# Side-chain requirements of a nanobody interface with a DUF4440 protein

The target was a bacterial protein containing a DUF4440 domain. Its binding site comprised a helix bearing Y89 and L92, strand residues including V72, R82, F102, F136 and W160, and loops around P75 and R128.

Target sequence: MSLAPIGLALLLFSPQPQPQDQAPVPSPRDVASIEAVVAAVYDVISGPKGEPRDWDRFRSLFVPDARLIPVVVGPEGGATVRVLGVEDYILLADRAMAADGFFEREISRKVDRFGKLAHVFSTYESRRDEADLEPFARGINSFQLLDTGDGGWRVVTIYWDAERPDAPIPDAYLPPAAGPSPDRP

Starting nanobody: QVQLVESVGGLVQPGDSLRLSCAASGPNFDAYTIAWFRQVPGKEREFVSHILPKGFTSYADSVEGRFTISRDSAKRTVYLQMNTLAPEDTAAYYCAARLGADILIIFFLDYDSWGQGTLVTVSS

Predicted complex (target, then binder):
């Protein structure tokens, strides 16, 4: 009995990846650049109350085993994280969006790139209705991105924290101030 | 640690109104999202309404237009005004608190603090 016949039999009976474990192929436009893939993430999660999001498009933007990680701040100010897979995020986001509309957009971006790696510190605002004058929340998404070469860019991790009264977003991560105040030329 | 105490509920007739209150103790009241949930025995707890630190509100479809949530920072209290009550509104009502306004955290993570619950009965 050789190891080769046993090895081949084990490979033939190995579990195949589940369909939900394989990312759909992205539209080339969504992944053509750092800017494109970040914009696609914001676009795909945005929509009115009760509208199903294109979760296959969402899946297509991520590497296998990508993570979505909110910072969780407790009542005494301690911080932890909750590490979600793409499917965990979809399940939870879909439930939240059934309760209200959700529109998230980037208002400021800082990009660092080295080789196949990019990091984007993306300041976001969240609204229930696109026409709302004020966002209900804002914060910063820290994107870790991979240049796959022929396949375009993919998200490896989105790690984020929301603004709080004791943790305002620094001016360096906000858009430049609009023109001068009413008391300035 | 935020502690939450709901007002006494009640027995009312269909079409009546009732106002619940949720009094909070502890620091940083204005930084918390406060939510109301309700539970019919034998069923899962369901979201009713929340109010974010900046005063934005959200409602479940079943109560929108009939219920109003509000916050009084001076009294450190959140109110749920329930109008046009119907028998299907009969439940134990709970207030809950979560620091911050991240909508995914608010909708899918356990809240930090919960009230003891208060029974609202709408007779038929």
């Amino acid at each position: 009995m050789s190891l080769a016949p046993i090895g081949l039999a084990l490979l033939l009976f190995s579990p195949q990846p589940q369909p939900q474990d394989q990312a759909p192929v992205p539209s080339p436009r969504d992944v053509a650049s750092i800017e494109a893939v970040v914009a696609a993430v914001y676009d795909v999660i945005s929509g009115p109350k009760g509208e199903p999001r294109d979760w296959d498009r969402f899946r297509s933007l991520f590497v296998p085993d990508a993570r979505l990680i909110p910072v969780v701040v407790g009542p005494e100010g301690g911080a932890t994280v909750r590490v979600l897979g793409v499917e965990d995020y979809i399940l939870l986001a879909d439930r939240a969006m059934a309760a209200d509309g959700f529109f998230e957009r980037e208002i400021s971006r800082k990009v660092d790139r080295f080789g196949k790696l990019a990091h984007v510190f993306s300041t976001y605002e969240s609204r229930r209705d696109e026409a709302d004058l004020e966002p209900f929340a804002r914060g910063i998404n820290s994107f870790q991105l991979l240049d796959t070469g022929d396949g375009g860019w993919r998200v490896v991790t989105i790690y984020w924290d929301a603004e709080r009264p004791d943790a305002p977003i620094p001016d360096a991560y906000l858009p430049p101030a609009a023109g001068p105040s009413p008391d300035r030329p | 640690q935020v502690q939450l105490v709901e007002s006494v509920g009640g027995l009312v007739q269909p079409g009546d109104s009732l106002r619940l209150s949720c009094a909070a103790s502890g620091p940083n009241f204005d930084a918390y999202t406060i939510a109301w949930f309700r539970q019919v025995p034998g069923k899962e707890r369901e979201f009713v309404s929340h109010i974010l630190p900046k005063g934005f509100t959200s409602y479940a479809d079943s109560v929108e237009g009939r219920f109003t949530i509000s916050r009084d920072s001076a009294k450190r209290t959140v109110y749920l005004q329930m109008n046009t009550l119907a028998p299907e509104d009969t439940a134990a009502y709970y207030c809950a608190a979560r620091l911050g306004a991240d909508i995914l955290i608010i909708f899918f993570l356990d809240y930090d603090s919960w009230g003891q619950g208060t029974l609202v009965t709408v007779s038929s």

All structures and effects described here were computed, and none was measured. Residues were numbered sequentially along each chain, without an antibody numbering scheme. Each variant was made from, and compared with, the best design so far, termed the template.

## CDR contacts with the aromatic residues and the P75 loop

The substitution F56L in CDR2 was predicted to be neutral. Phenylalanine had rested against target E134, P135 and F136, whereas leucine kept F136 and reached R128. A smaller hydrophobic side chain apparently sufficed, and the template was unchanged.

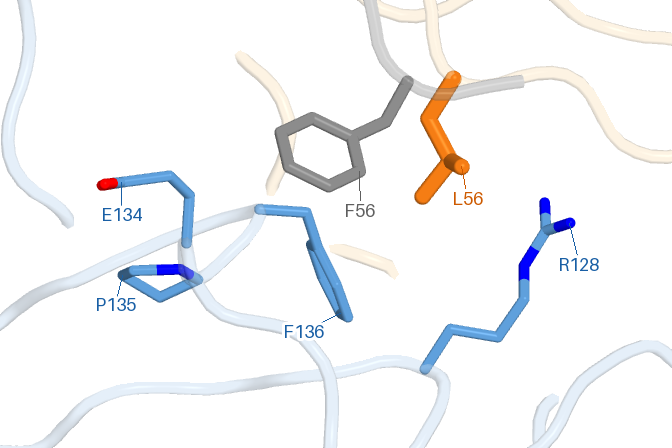
F56L beside target R128, E134, P135 and F136, with the old side chain in gray, the new one in orange and the target's residues in blue. The close-ups each come from a single predicted structure, whose polar contacts are dashed; a bond that most other predictions lack is treated as absent in the text.

In CDR3, I103H was predicted to be beneficial and was carried forward. Isoleucine had contacted target F102 and F136; histidine retained F102, packed against Y89 and formed a hydrogen bond to it. The imidazole probably suited this site by combining a flat surface with polar atoms. Elsewhere, binder V2 and Y32 gained contact with the target's P75 loop, while binder R98 lost a hydrogen bond.

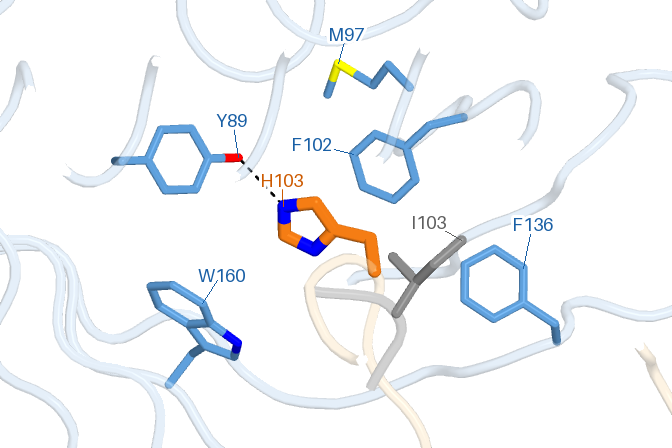
I103H with target Y89, F102 and F136.

The pair Y32L/D112L was predicted to be strongly beneficial and became the template. CDR1 position 32 contacted target P75 both before and after. In CDR3, D112 had only grazed target G74 and P75, whereas leucine lay against V72, V73, G74 and T80. Replacing a charge with a hydrophobic group plausibly suited this largely nonpolar strand surface, although neither substitution was tested alone.

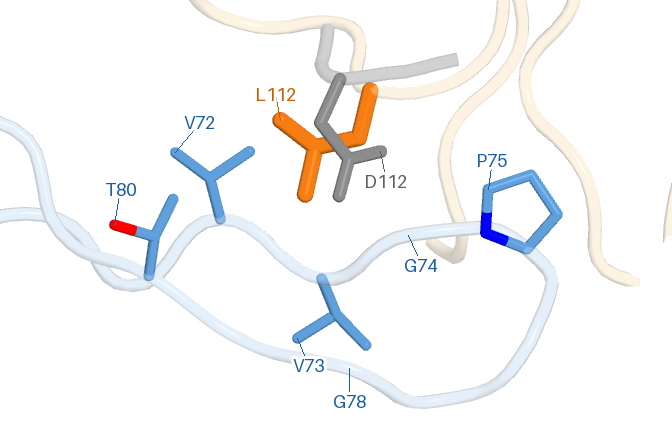
D112L with target V72, V73, G74 and T80.

A neutral effect was predicted for L99S in CDR3, which was not adopted. Serine gave up leucine's contacts with target G74, P75 and R164 but preserved the packing and main-chain hydrogen bond with V73. The backbone therefore seemed to matter more than the side chain.

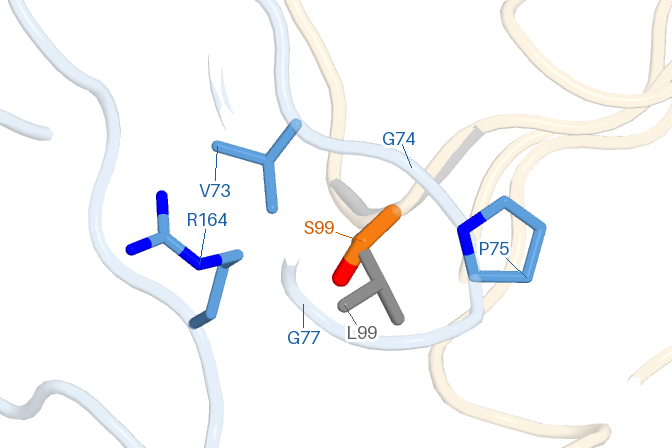
L99S with target V73, G74, P75 and R164.

## The CDR2 margin and the surface around R82

Y59F in CDR2 was predicted to be neutral and left the template as it was. Either ring made only marginal contact with target A99, so the tyrosine hydroxyl probably contributed little.

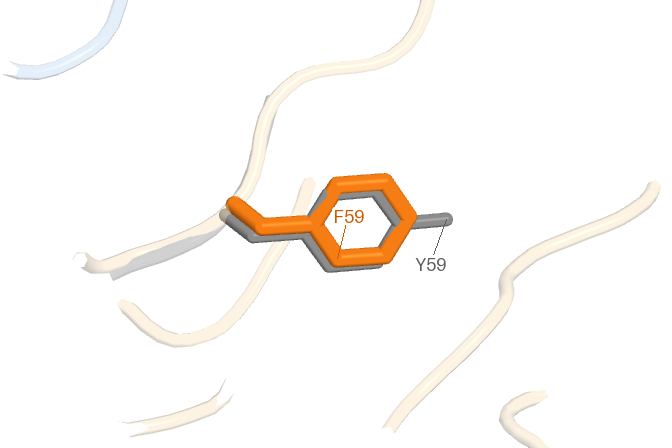
Y59F, with no target residue close enough to be drawn.

For D110V in CDR3, the prediction was also neutral, and aspartate was retained. Valine exchanged a salt bridge and packing with target R82 for contact with V72, while binder L109 gained a backbone hydrogen bond to R82. The salt bridge thus appeared replaceable.

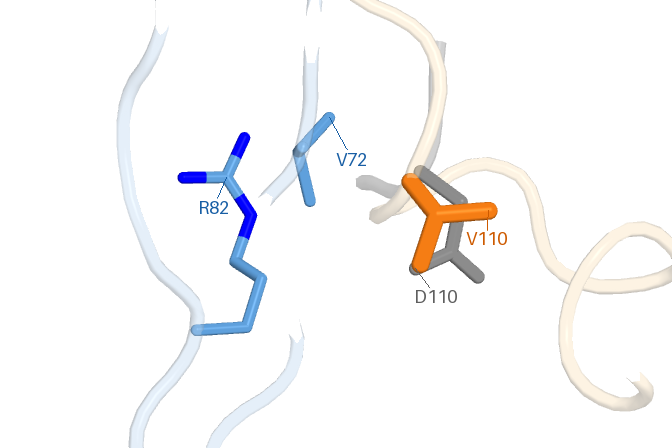
D110V with target V72 and R82.

L32F/L112P was predicted to be deleterious and was discarded. Position 32 still met target P75, but proline kept only V72 and G74, losing V73 and T80. Binder L104 and I106 also lost contacts with the target. Proline's short reach and constrained backbone may have been responsible, but its effect could not be separated from that of L32F.

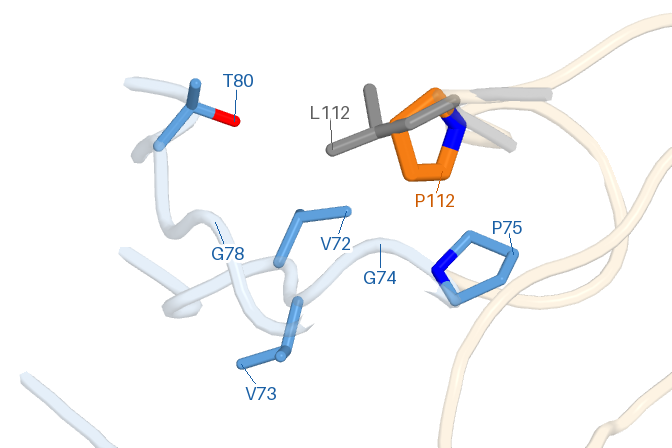
L112P with target V72, V73, G74 and T80.

Shortening a CDR2 side chain through L52V was predicted to be deleterious, so leucine stayed. It had packed against target F136, whereas valine merely brushed R128. Valine was probably too short to reach the aromatic ring.

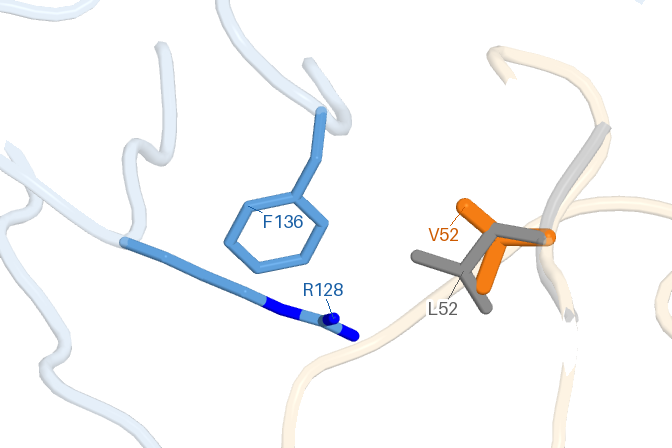
L52V with target R128 and F136.

D110F was predicted to be beneficial and entered the template. Phenylalanine gave up the salt bridge but still lay against target R82, and it added P70 and L92. Binder L109 gained its backbone hydrogen bond to R82, as in the neutral valine variant. The advantage therefore more likely came from the ring, which could span two nonpolar residues and the arginine side chain.

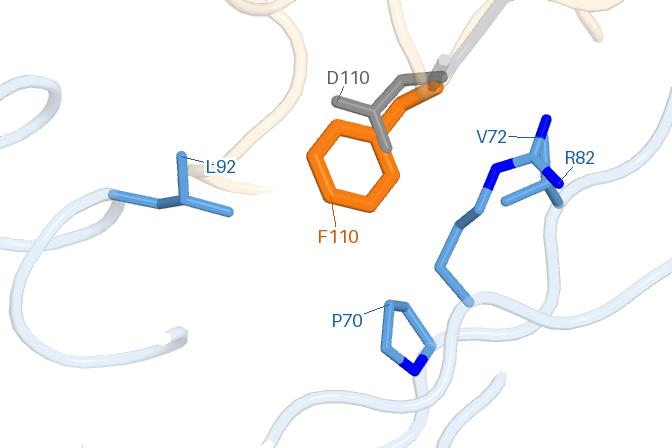
D110F with target P70, R82 and L92.

The combination L52M/F110S, predicted to be deleterious, was not kept. Methionine preserved contact with target F136, but serine lost P70, R82 and L92 and scarcely reached V72. Removal of the ring was the more obvious explanation, although methionine may have contributed, and binder H50 also lost a hydrogen bond to target R128.

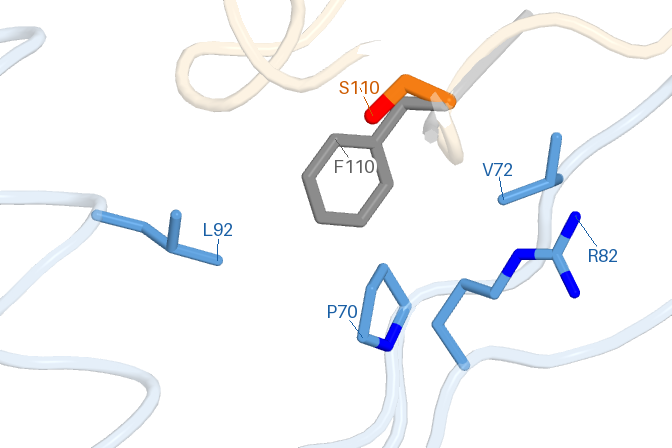
F110S with target P70, V72, R82 and L92.

## CDR3 along the helix and strands

A deleterious effect was predicted for H103Y, and histidine remained. Tyrosine kept target F102, packed against A93, A96 and M97, and formed a hydrogen bond to the A93 backbone, but it no longer engaged Y89. The interaction with Y89 appeared more valuable than this broader contact with the helix.

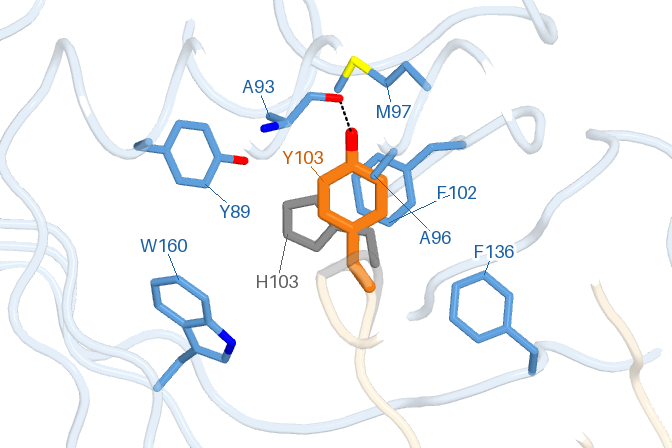
H103Y with target Y89, A93, A96, M97 and F102.

L109R/Y111L in CDR3 was predicted to be strongly deleterious and was rejected. L109 had packed against target R82 and bonded to it through the backbone, while Y111 had lain at the edge of V72. Neither replacement held a stable contact, the nanobody shifted, and binder H103 lost its packing against target Y89. Repulsion between the new arginine and R82 was one possible cause, though the substitutions were only tested together.

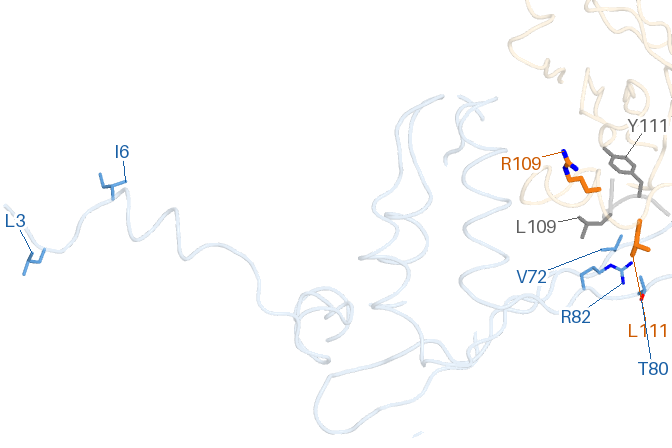
L109R/Y111L with target V72, T80 and R82.

Enlarging two side chains through L52F/F110W was predicted to be deleterious, and the template stood. Binder F52 kept target F136 and added R128; W110 kept P70, R82 and L92 and added L84. Only binder L109 lost packing, against R82. Crowding was possible, but the contacts did not clearly explain the result.

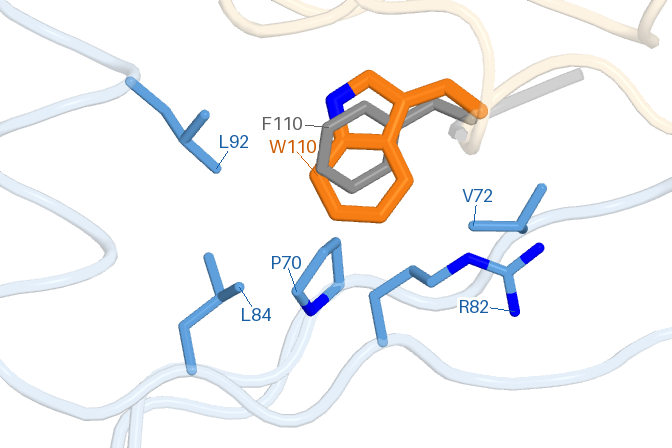
F110W with target P70, R82, L84 and L92.

L99N was predicted to be neutral and was not taken forward. Asparagine lost target G74 and P75 but retained V73, R164 and the main-chain hydrogen bond. As with serine, a polar side chain was tolerated while that bond persisted.

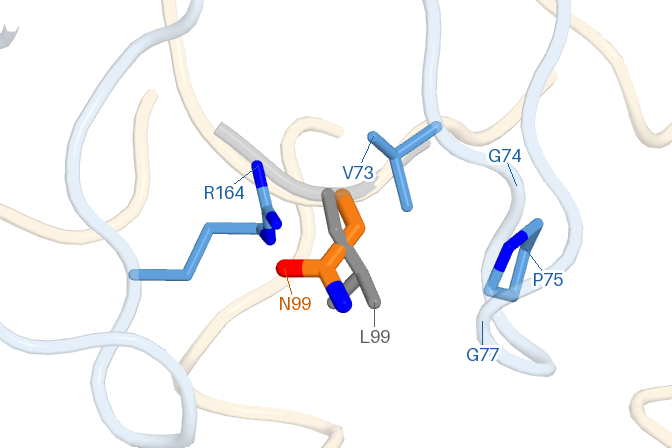
L99N with target V73, G74, P75 and R164.

For H103I/L112F, the predicted effect was strongly deleterious, and neither substitution was kept. Isoleucine contacted target A93, A96, M97 and F102 but lost Y89 and the hydrogen bond to it. Phenylalanine kept target V73 and G74 while exchanging V72 and T80 for G78 and A79. The reversal of the earlier beneficial I103H probably contributed, but the share due to L112F was unresolved.

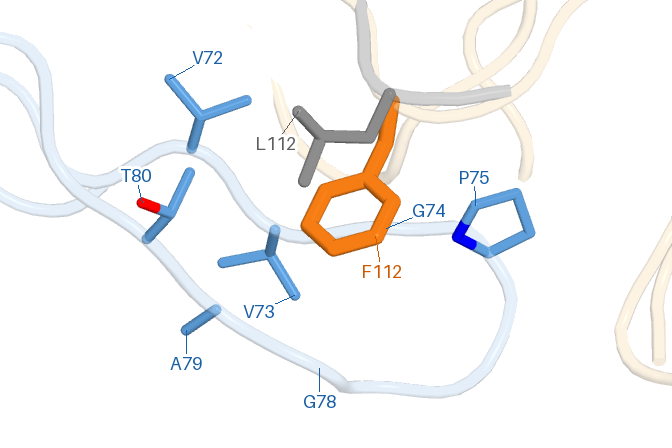
L112F with target V72, V73, G74, G78, A79 and T80.

## Polar contacts of CDR2 and the W160 region

In CDR2, S58H was predicted to be neutral, so serine was retained. Both residues formed a hydrogen bond to target D100, suggesting that either donor would serve. Histidine also packed against D100, while a few contacts were lost elsewhere.

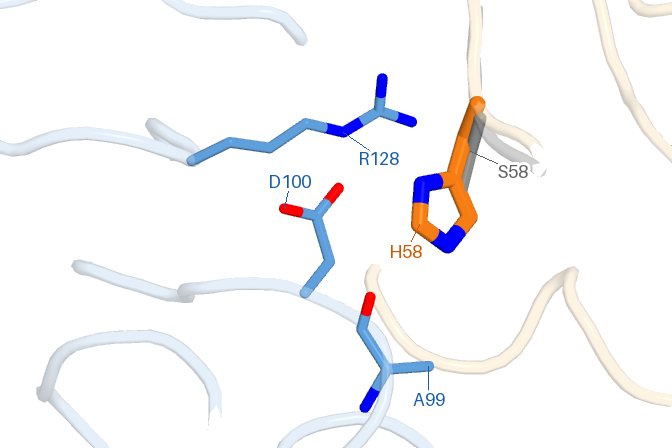
S58H with target A99, D100 and R128.

The neighboring T57N was likewise predicted to be neutral and did not alter the template. The hydrogen bond to target R128 came from the binder's backbone and persisted, which probably explained the tolerance.

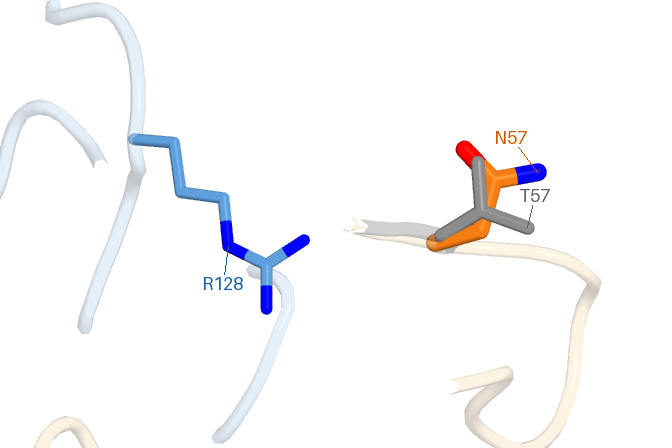
T57N with target R128.

H50F/L104Y was predicted to be deleterious and was set aside. In CDR2, phenylalanine could not reproduce histidine's hydrogen bond to target R128 and made no lasting contact. In CDR3, tyrosine kept target W160 and gained P70 but lost leucine's packing against Y89, L92 and A93. Either loss could have accounted for the outcome.

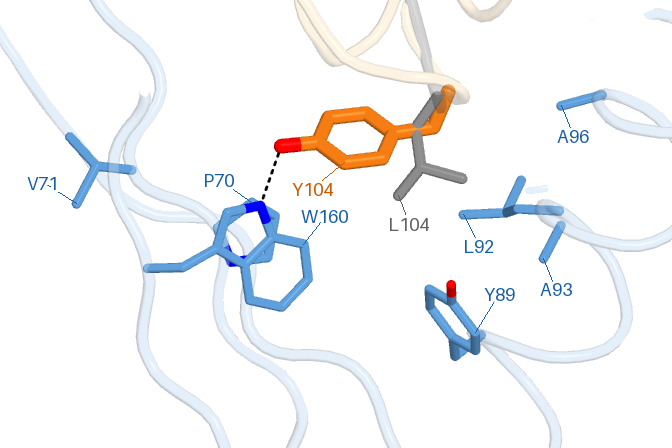
L104Y with target P70, Y89, L92, A93 and W160.

## The interface as a whole

The best design carried Y32L/I103H/D110F/D112L. It was predicted to be far better than the starting nanobody, and its interface was modelled with confidence.

Final nanobody: QVQLVESVGGLVQPGDSLRLSCAASGPNFDALTIAWFRQVPGKEREFVSHILPKGFTSYADSVEGRFTISRDSAKRTVYLQMNTLAPEDTAAYYCAARLGADHLIIFFLFYLSWGQGTLVTVSS

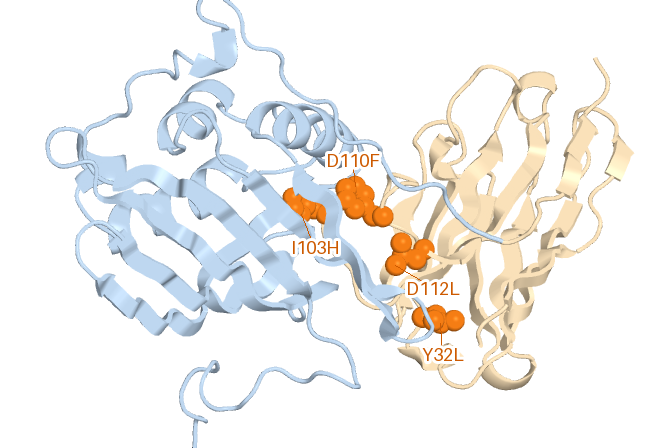
The final complex, with the target in pale blue, the binder in pale orange and the side chains that differ from the start as orange spheres.

CDR3 carried most of the interface. The predictions favored histidine at binder position 103, bonded to target Y89, and phenylalanine at 110, spanning target P70, R82 and L92. They also favored leucines at 32 and 112, against target P75 and the V72 strand respectively, although these were supported only as a pair. In CDR2, position 52 appeared to need a hydrophobic side chain long enough to reach target F136.

Binder H50, L104, L109 and Y111 seemed best preserved, on the evidence of double substitutions. Positions 57 and 99, which bonded through their backbones, tolerated the replacements tried, as did 56, 58 and 59.

The predictions disfavored valine at 52 and tyrosine or isoleucine at 103. Less certainly, they argued against serine or tryptophan at 110, proline or phenylalanine at 112, and a positive charge at 109 beside target R82. Larger side chains offered no general advantage, and fit to the local surface appeared to matter more.